The target is a PqqD family protein from Myxococcia, or possibly one domain of it.

Target sequence: MGTAMPEVSDRRVPRRKDTLTHEVTDTDEVVIYDSNGPQLLVLNDMAAGIWLMIDGKRTIDDITGEIVNHVEAECATVTRDVLAFLGQLEQRKLIAWQEAT

Starting antibody Fv (heavy and light chains H: and L:, each numbered sequentially): VH: QVQLVQSGAEMKKPGSSVKVSCKASGGTLNSRAVDWVRQAPGQGLEWMGGIDLKSGTTKYAEKFQGRLTITADRATNTAYMELSSLRFEDTAIYYCARGLKFFSKSRDILYWGQGTLVTVSS VL: DIVMTQSPLSLPVTPGEPASISCRSNQSLEKGNGNRHLNWYLQRPGQSPQVLIYFASNRFPGVPDRFSGSGSGTDFTLKISRVEAEDVGVYYCMQSTELPLTFGPGTKVDIK

Predicted structure:
């Protein structure tokens, strides 16, 4: 059953691709751009919150903790959604992983 | 982008009331708290109270309890504060403020209105 | 109520040099979930306050990376790695752990 707690490296540290910028709109969405290109992504709700917590210093555990503390959602849901969203960002090459110290 | 726009300056006499409006762009008041903070001339920042628009709950700092009323109109995305029984020491700039809707557990202030000067003089 | 203090209250700076502002609370700001409910604001002359740092260390979008926040428990620090002329104004910390929201007294930063 893959139900054992993954030996998730909860100490993995995502960082945003260096050429990305973002803005917070007046409807509280995060819009991501690459260099001078058109918008790549529009994030809302939990995805917007997760993006804002990616600073190249926070581990996945740190990001999950910040979201749990500031967003009305169950901890298990947050953990799953953080991992899923970071996976999607990695597939799009919008984040990379730093080594834990 | 201008997030919160407040009504204009007010000149008031002691004992009167003032009502200050705060309009949010883009419907952003619908799911988050709006807080009111004032700043007397040359002084620091003082939280007065706020309204949680999701629950409808208002909270007031003890010193304003009984003379401060905070309301909101979701149809116009506008919050209001009304301060009654004005005194000379109520002369201040009054700010409205809000957080981001997706930080729904937080009472953090991330955006400030431009401020409304209320002058109380005889 | 949580009482916030700041040090120093007045901070003359030389452009290009670092600056550091301390904020302290009389109660831990890490209640429940162990989080730091501490924000930093800059109020430039004649302007509304604007957020610099939220959640103790998270820089708000658009804020220059010369600003950084750190600390936990009752002790927090705002650092400016290289002060610029537009950084003059009054810096406030604020706790959002519990109501009433309370602010520090402010630190006035001026060019020497």
């Amino acid at each position: 059953m893959g139900t054992a707690m993954p030996e998730v490296s909860d100490r993995r540290v995502p960082r945003r691709k260096d050429t990305l910028t973002h803005e917070v709109t007046d409807t509280d969405e995060v819009v991501i751009y690459d260099s001078n290109g058109p918008q790549l992504l529009v994030l809302n709700d939990m995805a917007a919150g997760i993006w804002l917590m990616i600073d190249g210093k926070r581990t996945i555990d740190d990001i999950t903790g910040e979201i749990v503390n500031h967003v009305e959602a169950e901890c298990a849901t947050v953990t799953r959604d953080v991992l899923a969203f970071l996976g999607q960002l990695e597939q799009r090459k919008l984040i990379a992983w730093q080594e834990a110290t | 982008q201008v997030q919160l726009v407040q009504s204009g300056a007010e000149m008031k006499k002691p004992g009167s009331s003032v009502k200050v409006s705060c309009k949010a762009s883009g419907g952003t008041l619908n799911s988050r708290a709006v807080d009111w903070v004032r700043q007397a001339p040359g002084q620091g920042l003082e939280w007065m109270g706020g309204i949680d628009l999701k629950s409808g709950t208002t909270k007031y700092a003890e010193k304003f309890q009984g003379r401060l009323t905070i309301t909101a109109d979701r149809a116009t995305n506008t919050a209001y504060m009304e301060l009654s029984s004005l005194r000379f020491e109520d002369t201040a700039i009054y700010y409205c403020a809000r957080g981001l809707k997706f930080f729904s557990k937080s009472r953090d202030i991330l955006y400030w209105g431009q401020g409304t000067l209320v002058t109380v003089s005889s | 109520d949580i009482v916030m203090t700041q040090s120093p209250l007045s901070l003359p700076v030389t452009p290009g040099e670092p600056a550091s502002i301390s904020c302290r609370s009389n109660q831990s700001l890490e209640k429940g979930n162990g989080n730091r409910h501490l924000n930093w604001y800059l109020q430039r002359p004649g302007q509304s306050p604007q957020v610099l740092i939220y959640f103790a260390s998270n820089r708000f979008p658009g804020v220059p990376d010369r600003f950084s926040g750190s600390g936990s428990g009752t002790d927090f620090t705002l650092k400016i790695s290289r002060v610029e002329a537009e950084d003059v104004g009054v810096y406030y910390c604020m706790q959002s752990t519990e109501l009433p929201l309370t602010f520090g007294p402010g630190t006035k930063v001026d060019i020497k």

All structures and effects described here come from computation, and none has been confirmed by experiment.

The first candidate combines H:Phe102→Gly, H:Ser104→Ile and L:His37→Phe, and predicted affinity decreases sharply from the starting baseline. In CDR-H3, H:Phe102 lies against target Asp28, Asp45, Ala48, Gly49 and Leu52, while H:Ser104 hydrogen-bonds to the backbone of target His70 and Glu72. L:His37 only grazes His70. The candidate has no reliable pose. Glycine removes a broad packing surface, a plausible cause, though the three swaps cannot be separated.

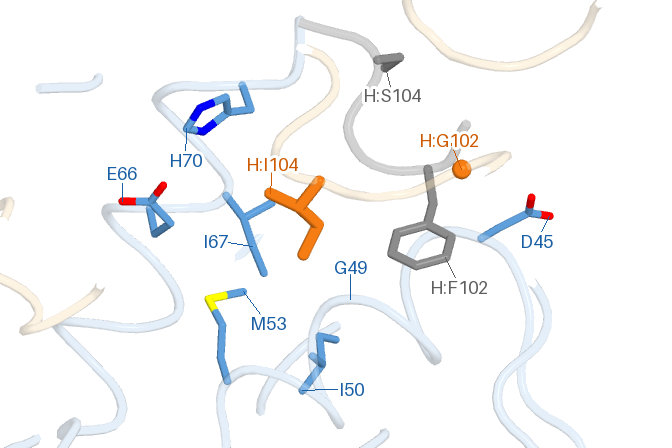
H:Phe102→Gly and H:Ser104→Ile near target Asp45, Gly49 and His70, with old side chains gray, new ones orange and target residues blue. The close-ups each come from a single predicted structure, whose polar contacts are dashed; the text counts only contacts that most of the models share.

H:Phe103→Tyr with L:Asn33→Leu is computed to be strongly unfavorable. In the baseline, H:Phe103 rests on target Gly49, Leu52 and Met53, a nonpolar helical patch, and L:Asn33 in CDR-L1 touches target Asn69. No convincing complex emerges. The added hydroxyl may lack a partner on that patch, although the leucine could also contribute.

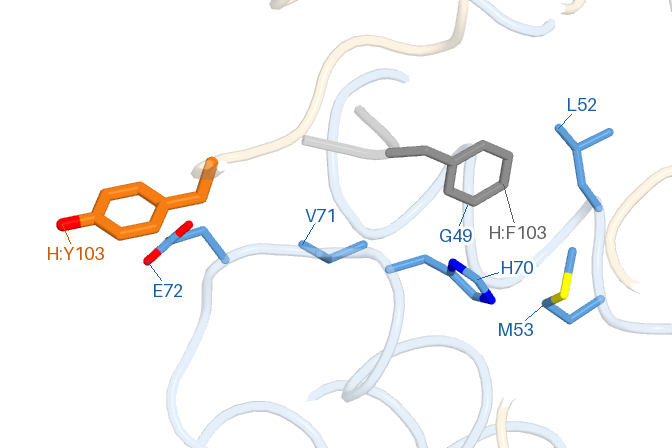
H:Phe103→Tyr, overlaid on the baseline pose, beside target Gly49, Leu52 and Met53.

A candidate carrying H:Phe102→Leu, H:Phe103→Tyr and L:Tyr54→Phe ranks far lower. Both CDR-H3 rings that cover target Gly49 and Leu52 change at once, and framework residue L:Tyr54, which brushes target Leu52 and Met53, loses its hydroxyl. The placement becomes uncertain. Leucine keeps the hydrophobic character but may fit poorly where a flat ring lay.

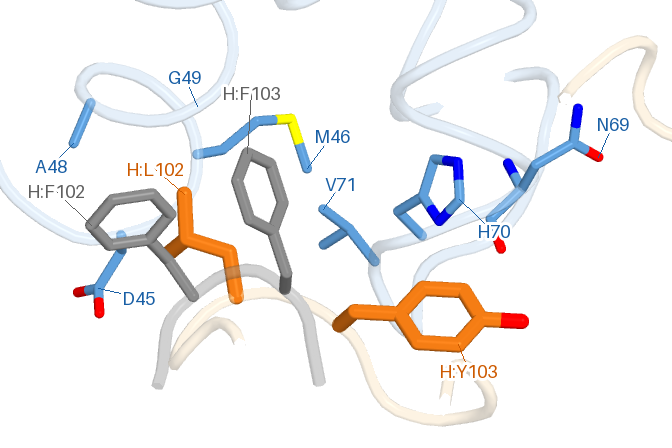
H:Phe102→Leu and H:Phe103→Tyr, overlaid on the baseline pose, near target Asp45, Gly49 and His70.

With H:Gly26→Pro, H:Ser104→Tyr and L:Phe55→Tyr, the antibody is predicted to bind much more weakly. H:Gly26 has only marginal contact with target Asp26 and Thr27, whereas L:Phe55 in CDR-L2 sits against target Met53 and His70. Without a dependable pose, the cause stays open. Proline restricts the backbone, and tyrosine could crowd the hydrogen bonds made by H:Ser104.

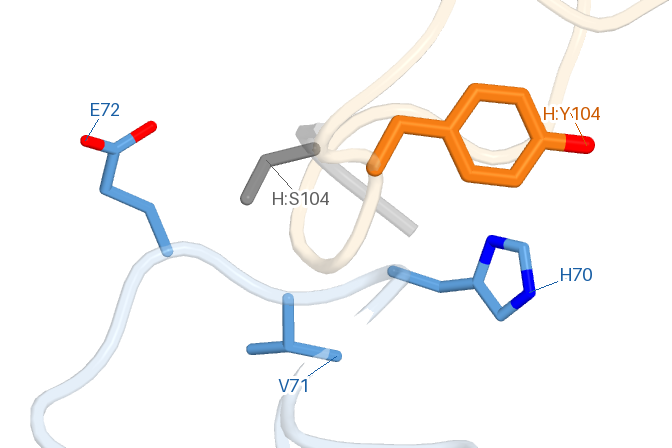
H:Ser104→Tyr, overlaid on the baseline pose, beside target His70, Val71 and Glu72.

Three CDR-L1 swaps, L:Gly34→His, L:Arg36→Ser and L:His37→Phe, are together predicted to be beneficial, and this candidate becomes the baseline. L:His34 reaches target Asp62 and Gly65, where glycine had no lasting contact. L:Arg36 only skimmed target Glu66, but serine hydrogen-bonds to Glu66, Asn69 and, through a backbone bond, His70. L:Phe37 now lies against Asn69 and His70.

Nearby, H:Asp108 gains a hydrogen bond to His70 and L:Lys31 engages Asn69, while CDR-L2 gives up some packing on target Met53 and Val24. The short serine may let the loop settle closer to the helix, but the credit belongs to the three swaps jointly.

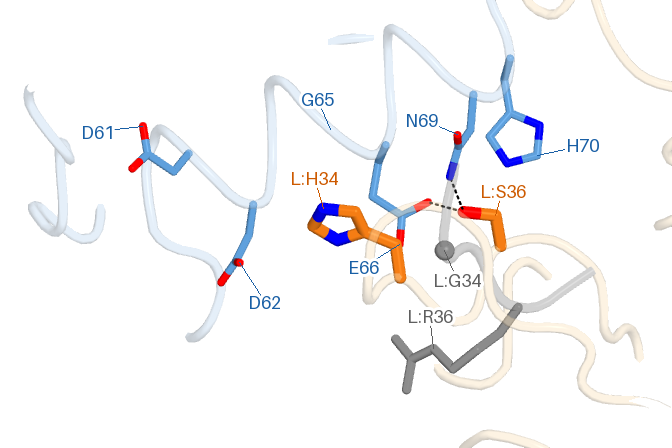
L:Arg36→Ser and L:Gly34→His along target Asp62, Gly65, Glu66, Asn69 and His70.

Predicted affinity decreases steeply with H:Lys101→Val and L:Phe55→Trp. In the baseline, H:Lys101 leans on target Asp28 and makes a backbone hydrogen bond to it. The candidate finds no well-defined position on the target. Branched valine may disturb that backbone geometry, or tryptophan may not fit where L:Phe55 meets target Met53 and His70.

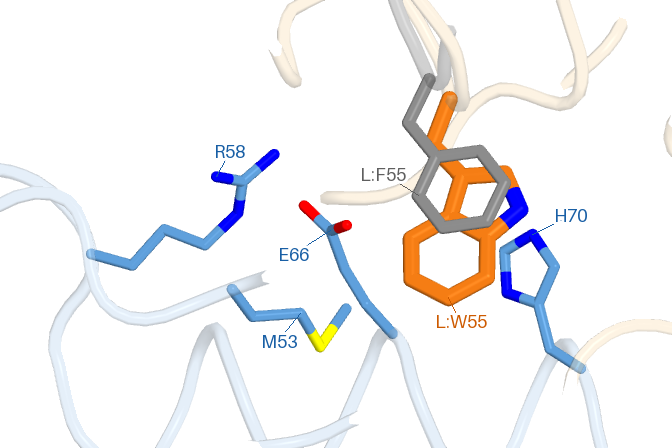
L:Phe55→Trp among target Met53, Arg58, Glu66 and His70.

The combination of H:Lys101→Gly, H:Phe102→Arg and H:Ser104→Ile is predicted to be highly deleterious. It alters CDR-H3 residues that contact target Asp28, the Gly49 patch and the His70–Glu72 backbone, and leaves no trustworthy pose. Arginine might seem suited to target Asp28 and Asp45, but the ring it replaces also covers Ala48, Gly49 and Leu52, which offer a charge nothing to pair with.

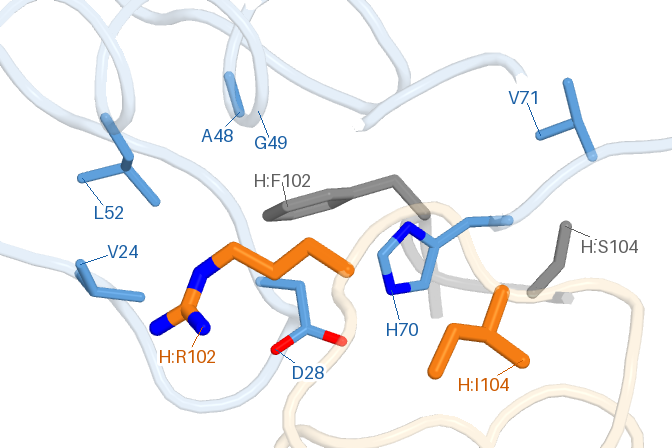
H:Phe102→Arg and H:Ser104→Ile near target Asp28, Gly49, Leu52 and His70.

H:Phe102→Lys, L:His34→Ile and L:Phe55→Arg together rank far below the baseline. Two rings that cover partly nonpolar surface become flexible, charged side chains, and the histidine lying on target Asp62 and Gly65 is replaced. The binding mode is unresolved. Lost aromatic packing is a reasonable explanation, and L:Arg55 might also be repelled by target Arg58.

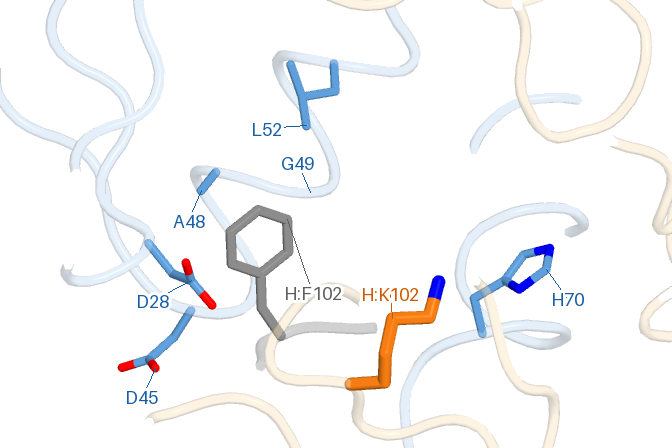
H:Phe102→Lys, overlaid on the baseline pose, among target Asp28, Asp45, Gly49 and Leu52.

Combining H:Phe102→Lys with H:Ser104→Arg and L:His34→Thr is computed to be very unfavorable. L:Phe55 is intact this time, yet the complex is again poorly defined. The new positive charges, at positions bordering target Asp28, Asp45 and Glu72, apparently do not make up for the packing and hydrogen bonds of the residues replaced.

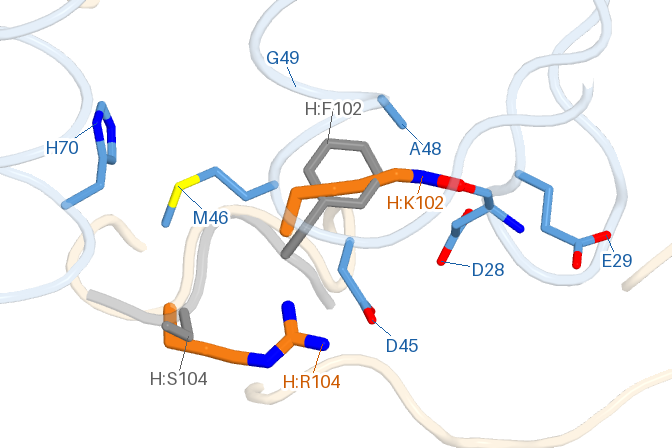
H:Phe102→Lys and H:Ser104→Arg near target Asp28, Asp45, Gly49 and His70.

For H:Ser104→Asn with L:Asn33→Gly, predicted affinity increases, and both swaps enter the baseline. H:Asn104 keeps serine's hydrogen bonds to the backbone of target His70 and Glu72 and adds packing against Glu72. A compact polar side chain seems to suit this exposed backbone.

L:Asn33 has no persistent contact by this stage, nor does glycine, so any effect there is probably indirect. L:Pro61 regains target Val24, while L:Lys31 loses its packing on Asn69 and L:Ser36 its bonds to Asn69 and His70. The contacts therefore explain the gain only in part.

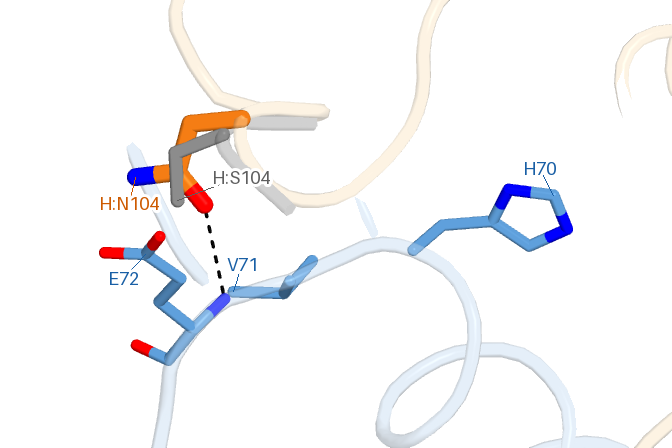
H:Ser104→Asn beside target His70, Val71 and Glu72.

The candidate with H:Phe102→Trp and L:Phe55→Lys is predicted to bind far more weakly, and it yields no credible pose. Tryptophan keeps an aromatic face for target Gly49 and Leu52 but may be too large. Alternatively, lysine may be a poor substitute for the L:Phe55 ring on target Met53 and His70.

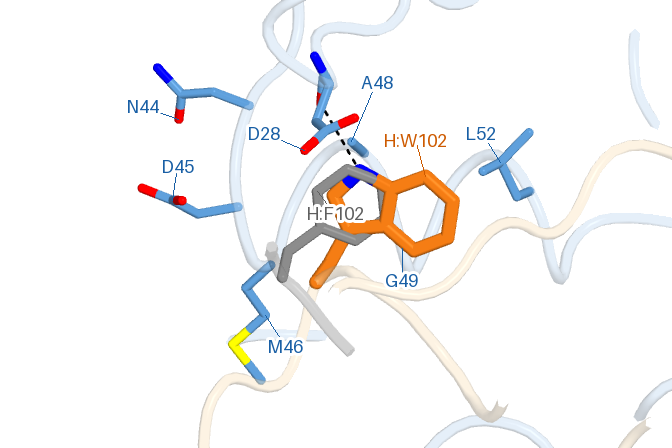
H:Phe102→Trp among target Asp28, Asp45, Ala48, Gly49 and Leu52.

Pairing H:Phe103→His with L:His34→Asn ranks much lower. In the current baseline, H:Phe103 spans target Gly49, Leu52, Met53, His70 and Val71, and L:His34 covers Asp62, Gly65 and Glu66. The candidate cannot be placed with confidence. Like tyrosine, histidine brings polarity to a largely nonpolar site, while asparagine offers the helix less surface than the ring it replaces.

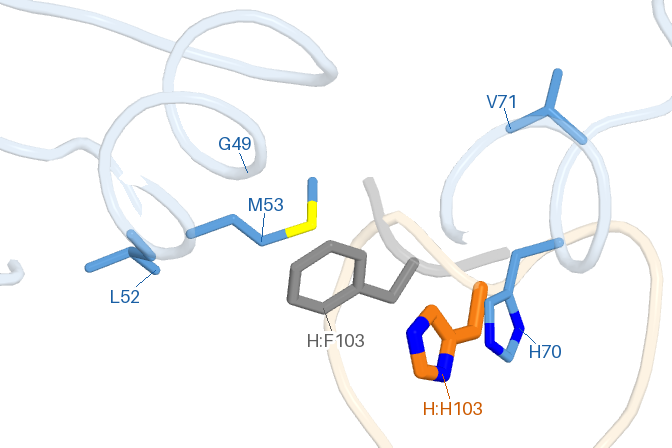
H:Phe103→His among target Gly49, Leu52, Met53, His70 and Val71.

The light-chain swaps L:Ala56→Ile, L:Phe60→Trp and L:Thr97→Phe are computed to be favorable as a set, giving a new baseline. Only L:Trp60 makes steady contact, reaching Val24 on a target strand, which the smaller phenylalanine did not. The other two positions have no regular target contact before or after, so they may shape the loops or do little.

Elsewhere, L:His34 gains a hydrogen bond to target Asp62, L:Lys31 packs on Asn69 again, and L:Ser36 trades its bond to Glu66 for packing. L:Pro61 leaves Val24, and H:Phe103 leaves Met53. No single swap can be credited.

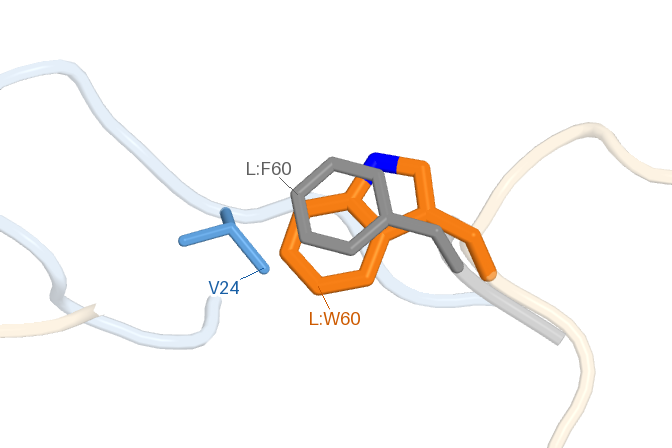
L:Phe60→Trp beside target Val24.

H:Gly26→Phe with H:Lys105→Tyr is predicted to be deleterious. H:Phe26 lies against target Asp26 and Thr27, where glycine only brushed Asp26. H:Tyr105 retains the backbone pairing with target His70 and the packing along His70–Glu72, but loses lysine's hydrogen bond to the backbone of Val68. That bond may matter more than the added packing, or CDR-H1 may need glycine's flexibility.

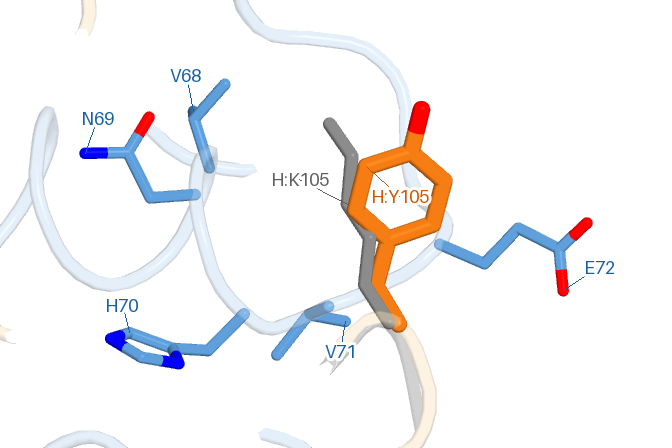
H:Lys105→Tyr beside target Val68, Asn69, His70, Val71 and Glu72.

With H:Arg32→Gln, H:Tyr111→Gly and L:Lys31→Leu, predicted affinity decreases greatly, and no reliable pose remains. In the baseline, H:Arg32 has no stable contact, H:Tyr111 just reaches target Val24 and Thr25, and L:Lys31 packs on Asn69 with a backbone hydrogen bond. These modest contacts hardly explain so large a drop. Removing the tyrosine may weaken support at the base of CDR-H3.

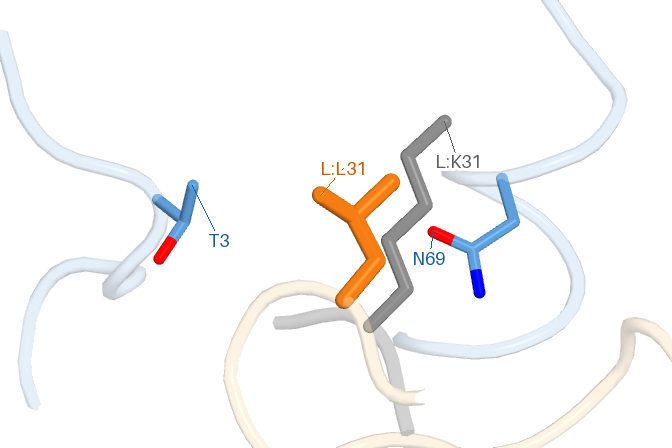
L:Lys31→Leu with target Thr3 and Asn69.

The best design carries H:Ser104→Asn, L:Asn33→Gly, L:Gly34→His, L:Arg36→Ser, L:His37→Phe, L:Ala56→Ile, L:Phe60→Trp and L:Thr97→Phe. It ranks far higher than the start, with a confidently modelled interface.

Final sequence: VH: QVQLVQSGAEMKKPGSSVKVSCKASGGTLNSRAVDWVRQAPGQGLEWMGGIDLKSGTTKYAEKFQGRLTITADRATNTAYMELSSLRFEDTAIYYCARGLKFFNKSRDILYWGQGTLVTVSS VL: DIVMTQSPLSLPVTPGEPASISCRSNQSLEKGGHNSFLNWYLQRPGQSPQVLIYFISNRWPGVPDRFSGSGSGTDFTLKISRVEAEDVGVYYCMQSFELPLTFGPGTKVDIK

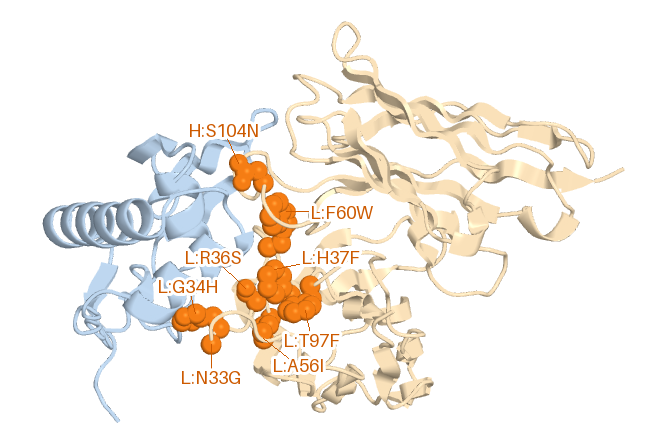
The final complex, with the target pale blue, the antibody pale orange and the changed side chains as orange spheres.

The predictions favor keeping three phenylalanines: H:Phe102 and H:Phe103 over the target helix around Gly49 and Leu52, and L:Phe55 against target Met53 and His70. Every candidate that replaces one ranks far lower, even with another aromatic, though always alongside other swaps. At the acidic edges, the modelled interface pairs H:Arg98 with target Asp28 and H:Lys54 with Glu72.

Around target Val68–Glu72, the predictions favor hydrogen bonding: a compact polar residue at H:104, lysine at H:105, and H:Ser106 and H:Asp108 toward His70. The predicted gains also involve wider light-chain coverage, with histidine at L:34 on target Asp62, serine at L:36 and phenylalanine at L:37 near His70, and tryptophan at L:60 on Val24. They argue against charged or polar replacements for the central rings, branched or bulky side chains at H:104, and assuming that a residue with little target contact is free to change.